Designing a nanobody against a RelE/ParE family toxin

Our target is a RelE/ParE family toxin from a type II toxin-antitoxin system of Asticcacaulis, or possibly one domain of it. All structures and changes in binding here come from computation, not experiment.

The target sequence: MSAVKFSLSRQAEHDIREIEDYSAHRGSDKKAADYVRGLFAAFEKLAQRPGIGRARPDIPPPYLVYTVGSHLIIYRYNPKLECVEILNVLHPAMDIEKRLSEAIKEVHKGDADGTR

The starting nanobody: QVQLVESGGGSVQAGGSLRLSCAASGSTFSLNAMAWFRQAPGKGREGVAVIRSGTYYADAVKGRFTISQDNAKNTLYLQMNSLKPEDTAMYYCAATTNVFGEGIAFRDYVYQYWGQGTQVTVSS

Folding the sequences together gives this model.
């Protein structure tokens, strides 16, 4: 089988760095890194099985949600690129609609730029 | 799917140079990024240099180390000049197919494939 393929949006990378920083301040650098490794293992699982997430009324199609630890992974499958696009990694207490709106704008802006 | 094998490590006096090589085999066309990491005794594994759309370096090695690759041979290199005792570490080649930006490119958790490492020892 080909290698697992996923891509992180700019906002998802920001989310991950915030999670790592928060976890390090509350515990240790090692615990923070271990938690983030769990998120990356989930990203790879989603890349292999894109359909295991669930739709939610507050999440616009075609995005799905998959829960890992205390966080929600918001993602979609891109059939043209045959990869899973990770949009955000959010805590349920966050304003999910606002965060997704901002992340979706960034993705469309980056797509139009053509600098990949 | 991808195998990575490092070579070129050894012992050198401070101020010296070494060139590390990493041979990549398997499904190498799908790789998005390659990197060098290092781990000193009793310390965590840290990113040293990354190559993808461009080259990026940890502050501690800027101006002294150069990452490059030879796509014809599927080989990644690390030229290490002006070596210091604090550069002593096991050096690892790493690679991934996944897509990400520079902000997390130096974190080990973004890389899928790893070599066994090659030891670099810099004596004062």
């Amino acid at each position: 089988m080909s290698a697992v393929k996923f891509s992180l949006s700019r906002q998802a990378e920001h989310d991950i760095r915030e999670i790592e920083d928060y976890s390090a301040h509350r515990g240790s650098d090692k615990k923070a890194a271990d938690y983030v490794r769990g998120l990356f293992a989930a990203f790879e699982k989603l890349a292999q099985r894109p359909g295991i997430g669930r739709a939610r009324p507050d999440i616009p199609p075609p995005y799905l949600v998959y829960t890992v630890g205390s966080h929600l992974i918001i993602y979609r499958y891109n059939p043209k690129l045959e990869c899973v696009e990770i949009l955000n990694v959010l805590h349920p207490a966050m304003d999910i609609e606002k965060r997704l709106s901002e992340a979706i704008k960034e993705v469309h802006k980056g797509d139009a730029d053509g600098t990949r | 799917q991808v195998q990575l094998v490092e070579s070129g490590g050894g012992s050198v006096q401070a101020g010296g140079s070494l060139r590390l090589s990493c041979a990549a085999s398997g499904s190498t066309f799908s790789l998005n990024a390659m990197a060098w990491f290092r781990q000193a005794p009793g310390k965590g594994r840290e990113g040293v240099a990354v190559i993808r759309s461009g080259t990026y370096y940890a502050d501690a090695v800027k101006g002294r180390f150069t990452i490059s690759q030879d796509n014809a041979k599927n080989t990644l290199y690390l030229q290490m000049n002006s070596l210091k005792p604090e550069d002593t570490a096991m050096y690892y080649c790493a690679a991934t197919t996944n897509v990400f930006g520079e902000g997390i490119a130096f974190r080990d958790y973004v890389y899928q494939y790893w070599g066994q490492g090659t030891q670099v020892t810099v004596s004062s």

Residues are numbered sequentially along each chain, not by an antibody scheme. The nanobody sits on the toxin through its CDR3 loop. Its Asn98 hydrogen bonds to the backbone of target Phe6, and its Val99 pairs backbone to backbone with Phe6 and Leu8 in the same target strand. Along the target's helices, binder Gly101 and Ile104 meet Glu13, binder Arg107 and Asp108 form salt bridges with Glu20 and Arg37, and binder Tyr109 and Val110 rest against Phe40. Each round mutates the reference, meaning the best design so far.

What does Val99Trp + Gln112Leu do? The pair is predicted to bind more weakly. Trp99 keeps the backbone pairing and reaches target Arg116, while Leu112 lies against target Glu44, which the glutamine only grazed. A greasy leucine may be a poor neighbor for a carboxylate, but either mutation could be responsible. The starting design remains the reference.

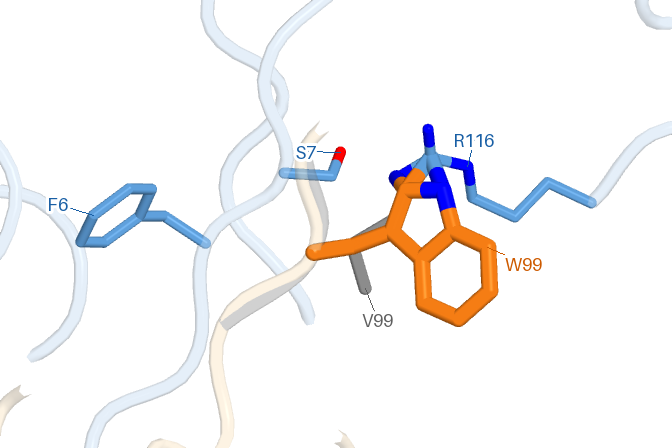
Val99Trp beside target Phe6, Ser7 and Arg116, with the old side chain gray, the new one orange and target residues blue. These views use one predicted model apiece and draw its polar contacts as dashes; the text goes by what most predictions agree on, which may be fewer bonds.

How about Thr97Tyr + Val99Ile? This is a predicted gain, and it becomes the reference. Where threonine only brushed the target, Tyr97 settles against its Ala3 and Lys5. Ile99 preserves the strand pairing and the contact with target Ser7, and its branched shape suits an extended backbone. Binder Tyr109 loses touch with target Glu20, so the added packing may outweigh that, though neither mutation can be credited alone.

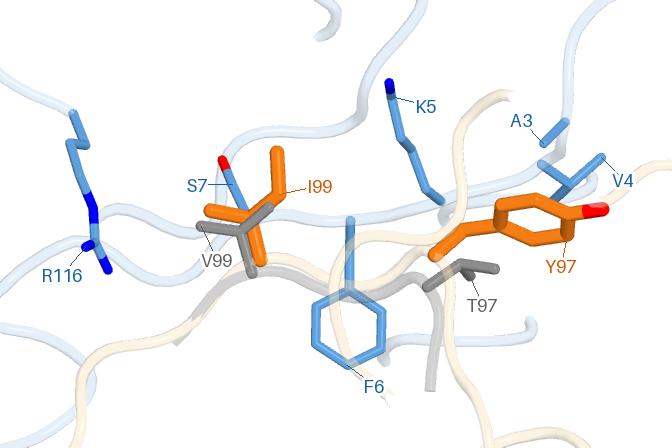
Val99Ile and Thr97Tyr along target Ala3 to Ser7.

What happens with Tyr97Ser + Asp108Asn + Tyr109Asp? The predicted loss is large, and no reliable binding arrangement emerges. In the reference, Asp108 pairs with target Arg37, and Tyr109 covers target Val36, Arg37 and Phe40. Neutralizing the first and putting a charge in place of the second plausibly undermines this patch, but the three mutations cannot be separated.

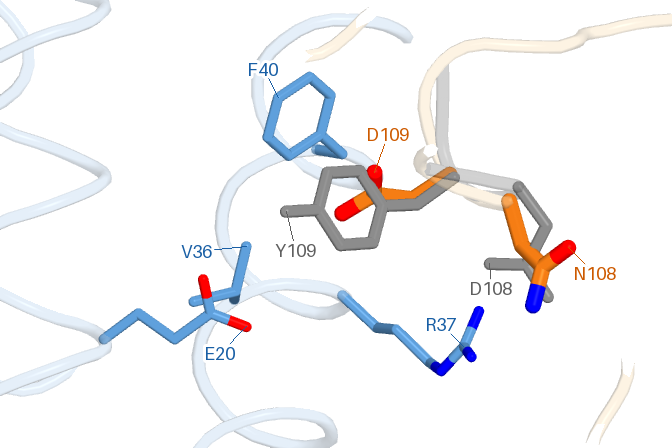
Tyr109Asp and Asp108Asn laid onto the earlier pose, near target Glu20, Val36, Arg37 and Phe40.

And Gly101Arg on its own? Predicted binding is about the same, so the reference stands. The backbone hydrogen bond to target Glu13 survives, and the new side chain lies against Glu13 and the target's Arg10. Nearness to another positive charge may cancel the benefit of the extra contact.

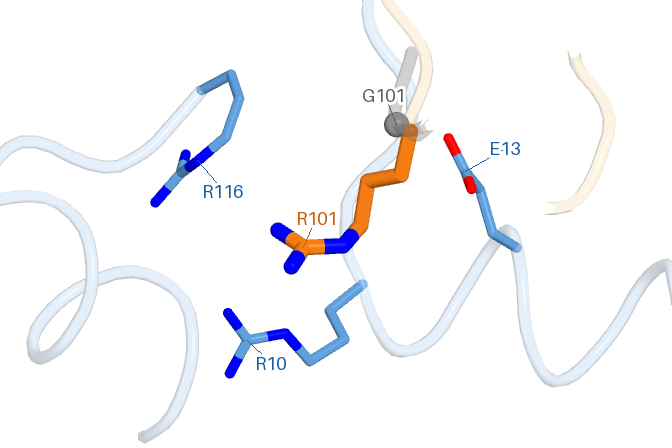
Gly101Arg with target Arg10, Glu13 and Arg116.

Where does Phe100Leu + Gly103Asn + Tyr109Arg take us? It is expected to hurt badly, and the complex can no longer be modelled with confidence. Phe100 and Gly103 had only glancing contacts, which makes Tyr109 the natural suspect. An arginine there would bring positive charge to a largely hydrophobic patch beside the target's own Arg37. We discard the set.

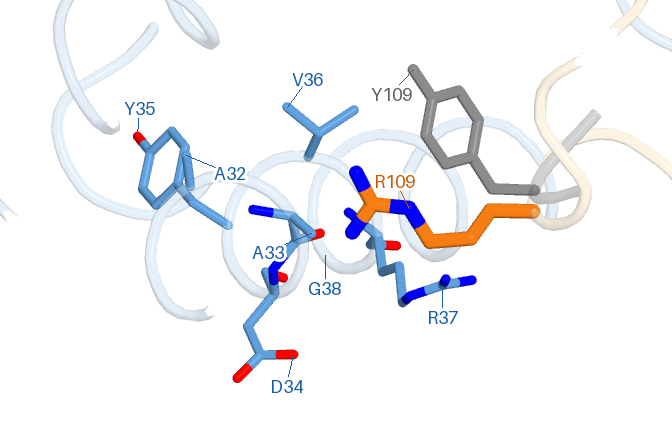
Tyr109Arg laid onto the earlier pose, beside target Ala32 to Gly38.

What do we get from Ser30Phe + Asn98Ser + Gln112Met? This design is predicted to bind far more weakly. In the reference, Asn98 and Gln112 both hydrogen bond to target Glu44, and Asn98 also bonds to the backbone of target Phe6. Serine and methionine keep some packing but make none of these bonds. Phe30, in CDR1, gains a contact with target Ala3, apparently too little to compensate.

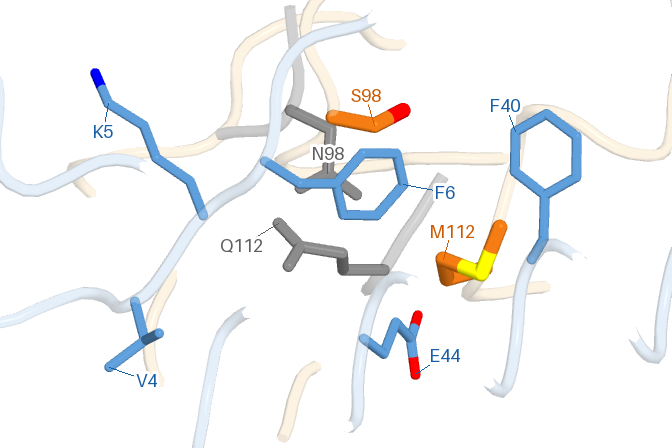
Asn98Ser and Gln112Met near target Phe6, Phe40 and Glu44.

Does Arg52Tyr, in CDR2, change anything? The computed outcome is essentially unchanged. The arginine only skimmed target Arg116, and the tyrosine finds no lasting partner. This position seems to lie outside the working interface, and we keep the reference.

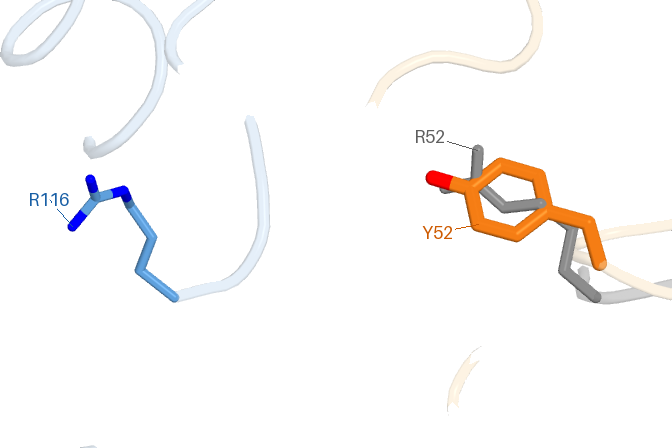
Arg52Tyr and target Arg116.

How does Asn98Leu + Gly103Asn fare? It is computed to be strongly unfavorable. Leu98 nestles against target Phe6 and Phe40, but its side chain cannot hydrogen bond, and the links to Glu44 and the Phe6 backbone vanish. The nanobody shifts, and its Ile99 also loses the backbone bond to Phe6. Asn103 hardly meets the target, so position 98 is the likelier cause.

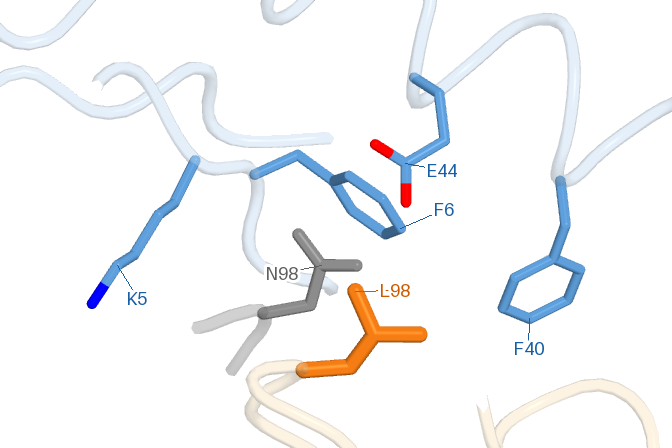
Asn98Leu among target Lys5, Phe6, Phe40 and Glu44.

What follows from Ser30Thr + Ser53Thr + Gln112Gly? There is no clear predicted change, and none is carried forward. Positions 30 and 53 make no stable contact before or after. Gly112 gives up glutamine's hydrogen bond to target Glu44, which suggests that this bond is dispensable, although binder Tyr109 regains one to target Glu20 and may mask a cost.

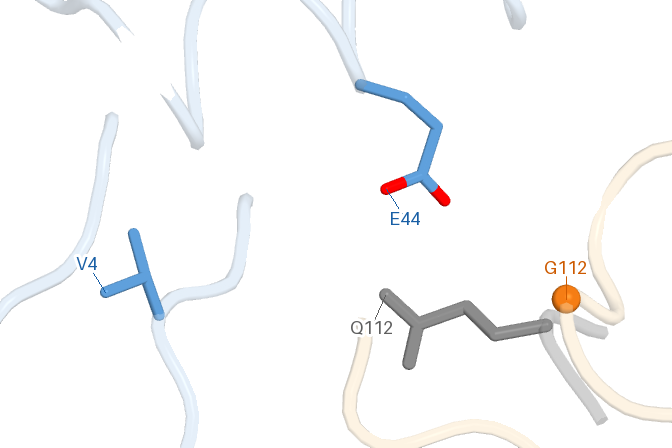
Gln112Gly near target Val4 and Glu44.

What if the only mutation is Asn98Thr? The result is a large predicted loss. Threonine still touches target Phe6 but bonds to neither its backbone nor Glu44. Although polar, it is probably too short to span the gap that asparagine's amide bridges. With nothing else mutated, this round shows directly that position 98 matters.

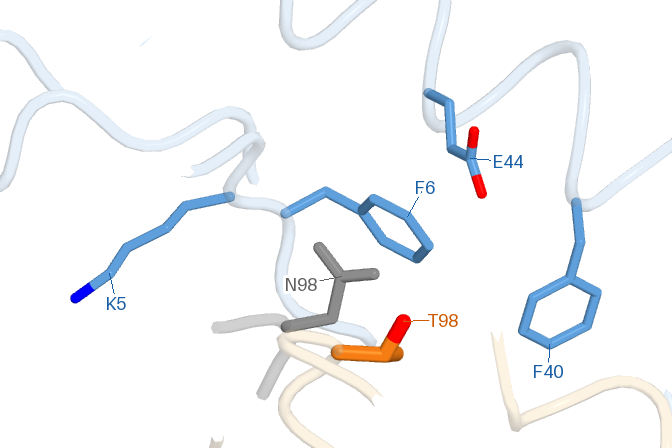
Asn98Thr with target Lys5, Phe6, Phe40 and Glu44.

What about Ser30Trp + Arg52Tyr? Together they are expected to hurt. Neither new ring holds a steady contact with the target, so the contacts do not explain the result. Because Arg52Tyr alone was neutral, suspicion falls on the tryptophan or on the combination.

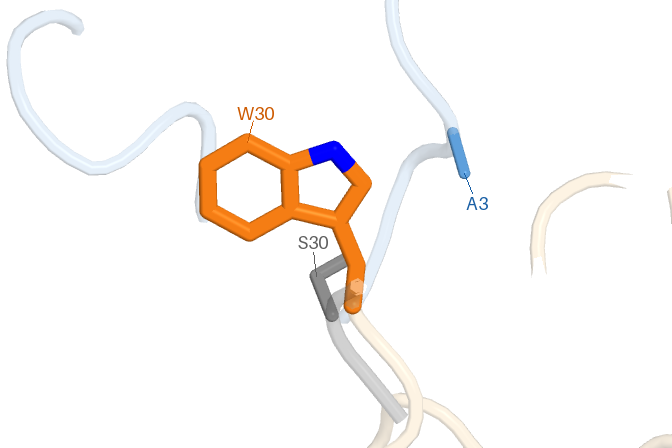
Ser30Trp and target Ala3.

How does the design respond to Ile99Thr + Arg107Tyr? It is predicted to bind more weakly. Thr99 keeps the strand pairing. Tyr107 trades a salt bridge with target Glu20 for a hydrogen bond and packs against target Val36 and Phe40, while binder Asp108 loses its salt bridge to target Arg37. Two lost charge pairs could explain the outcome, but the more polar residue at 99 may contribute.

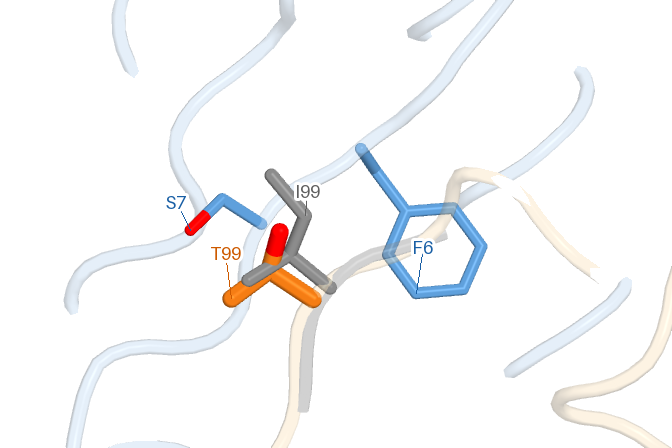
Ile99Thr beside target Phe6 and Ser7.

And if we try Gly101Arg + Gln112Asn? Computed binding stays roughly level, and the reference is retained. Arg101 adds a hydrogen bond to the backbone of target Leu8, yet again sits near the like charge of target Arg10. Asn112 keeps the hydrogen bond to target Glu44 with less packing than glutamine.

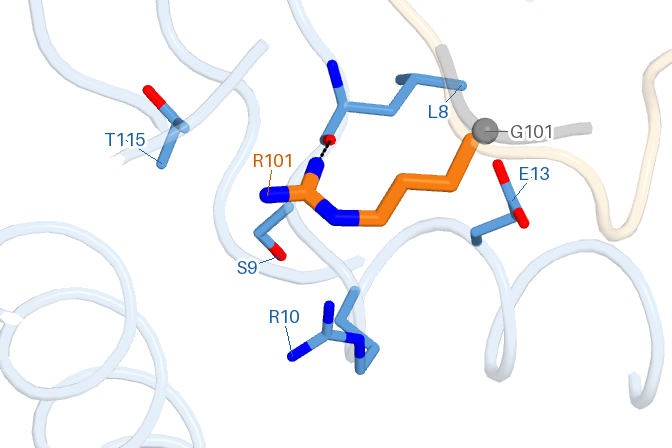
Gly101Arg near target Leu8, Arg10 and Glu13.

What comes of Arg52Gly + Asn98Tyr? The prediction is about even, so neither is adopted. Gly52 makes no steady contact. Tyr98 packs against target Phe6, Phe40 and Glu44 and still hydrogen bonds to Glu44. The nanobody shifts, and positions 98 and 99 both lose their bonds to the Phe6 backbone. Keeping the Glu44 bond may be what separates tyrosine from serine, threonine and leucine.

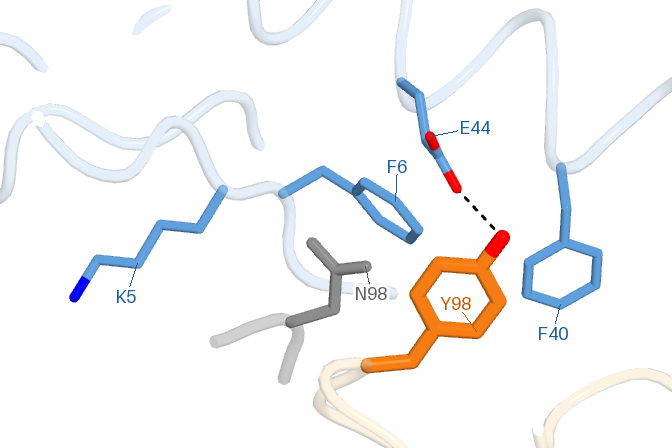
Asn98Tyr with target Lys5, Phe6, Phe40 and Glu44.

What is the effect of Gly103Leu? It is predicted to bind more tightly and becomes the new reference. Glycine scarcely reached target Arg17, whereas leucine lies across the target helix at Glu13, His14 and Arg17. Even charged residues have hydrocarbon stems, and covering them probably supplies the gain. Binder Ile104 and Tyr109 also pick up packing on target Arg17 and Ile16, respectively.

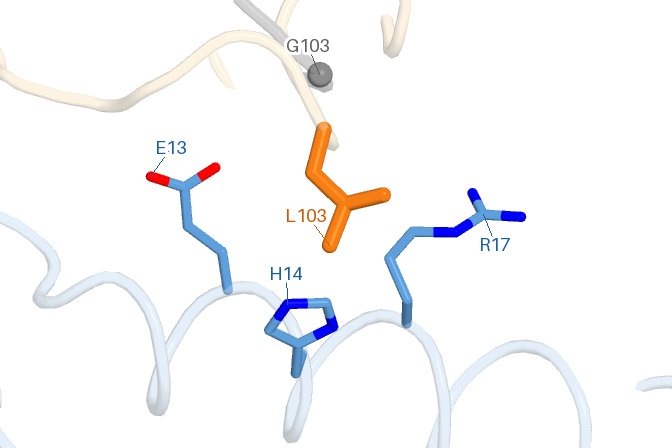
Gly103Leu against target Glu13, His14 and Arg17.

What does Tyr97Ser do by itself? It is computed to be roughly neutral, and tyrosine stays. The ring's contact with target Ala3 gives way to a faint one with Lys5, while binder Leu103 gains a backbone hydrogen bond to target Glu13. In this setting the ring seems optional, which also points to positions 108 and 109 as the source of the large loss in the third round.

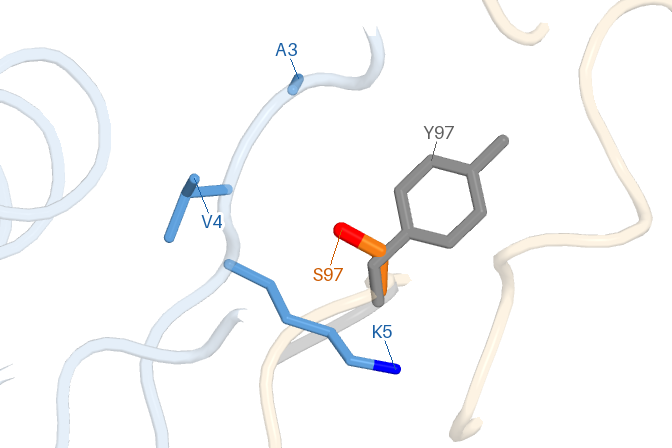
Tyr97Ser beside target Ala3, Val4 and Lys5.

How does Thr96Ser + Val110Ala + Gln112Asn turn out? The set is expected to help, and it takes over as the reference. Position 96 stays clear of the target, and Ala110 mostly withdraws from target Phe40. Asn112 hydrogen bonds to target Glu44, which glutamine by now only grazed, and binder Tyr97 bonds to Glu44 too. Smaller side chains may let the loop settle differently, but no single mutation earns the credit, and Gln112Asn was earlier part of a neutral pair.

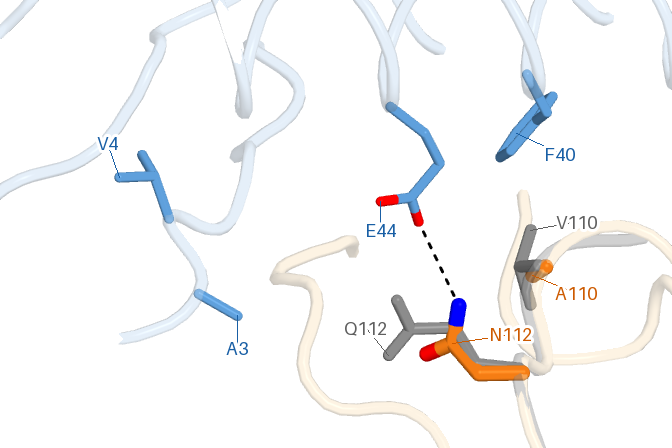
Gln112Asn and Val110Ala near target Val4, Phe40 and Glu44.

What should we expect from Asp108Tyr + Tyr109Phe? It is computed to be highly unfavorable, with no dependable placement of the nanobody. The mutations remove the charge that paired with target Arg37 and the hydroxyl that bonded to target Glu20. A ring remains at 109, so an aromatic residue there is apparently not enough, although the new bulk at 108 could also interfere.

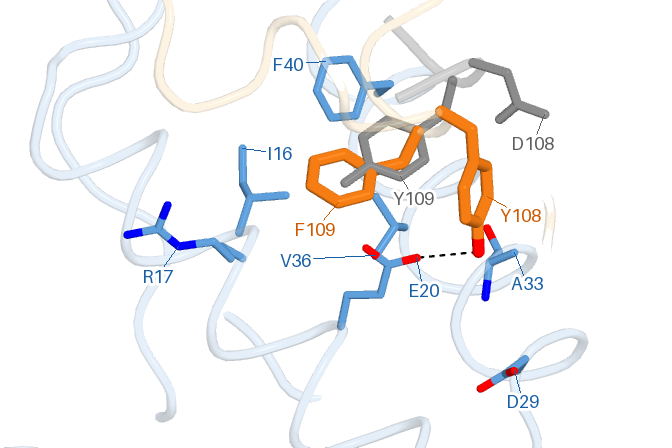
Tyr109Phe and Asp108Tyr near target Glu20, Val36 and Phe40.

What does Asn32Pro + Tyr97Lys + Asn98Ser bring? This is a predicted loss, and the reference holds. Pro32, in CDR1, drops a faint contact with target Lys5, and Lys97 forms a salt bridge with target Glu44. Ser98 again lacks asparagine's bonds to Glu44 and the Phe6 backbone, and the new charge pair does not appear to make up for them.

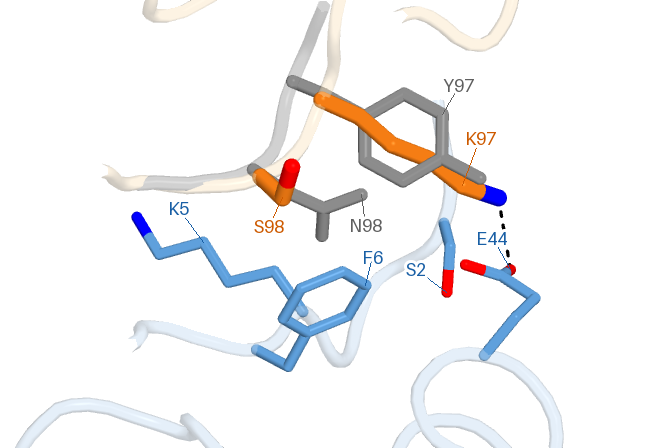
Tyr97Lys and Asn98Ser near target Lys5, Phe6 and Glu44.

The best design overall carries Thr96Ser + Thr97Tyr + Val99Ile + Gly103Leu + Val110Ala + Gln112Asn, all in CDR3. It is predicted to bind far more tightly than the start, with a confidently modelled interface.

Its sequence: QVQLVESGGGSVQAGGSLRLSCAASGSTFSLNAMAWFRQAPGKGREGVAVIRSGTYYADAVKGRFTISQDNAKNTLYLQMNSLKPEDTAMYYCAASYNIFGELIAFRDYAYNYWGQGTQVTVSS

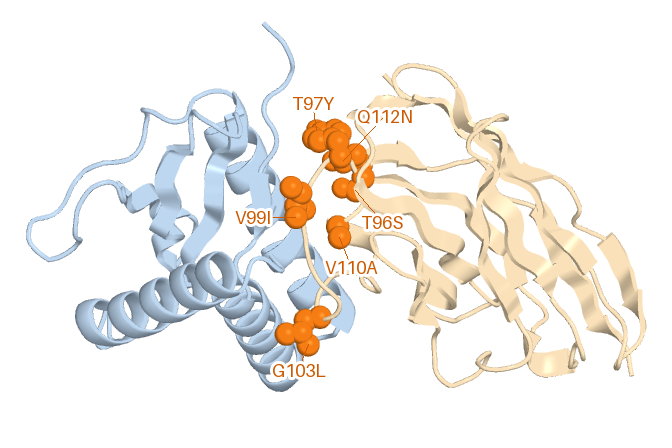
The whole final complex, with the target pale blue, the binder pale orange and side chains that differ from the start as orange spheres.

So what does this target want? The predictions favor a CDR3 that pairs its backbone with the target strand at Phe6 and Leu8, with a branched hydrophobic residue such as isoleucine at binder position 99. Position 98 needs a side chain able to hydrogen bond to target Glu44. Asparagine does this while also holding the Phe6 backbone, and tyrosine is tolerated. Binder Tyr97 and Asn112 add bonds to Glu44, though both positions seem more forgiving.

On the helices, the predictions favor leucine at binder position 103 over target Glu13 and His14, next to the well-packed binder Ile104. They also favor keeping binder Arg107 opposite Glu20, Asp108 opposite Arg37, and Tyr109 on Val36 and Phe40, although these three were only ever mutated in combinations. They argue against short or purely greasy side chains at 98, a charge at 109, and removing the salt bridges. Mutations in CDR1 and CDR2 bring no predicted gain in any design tried.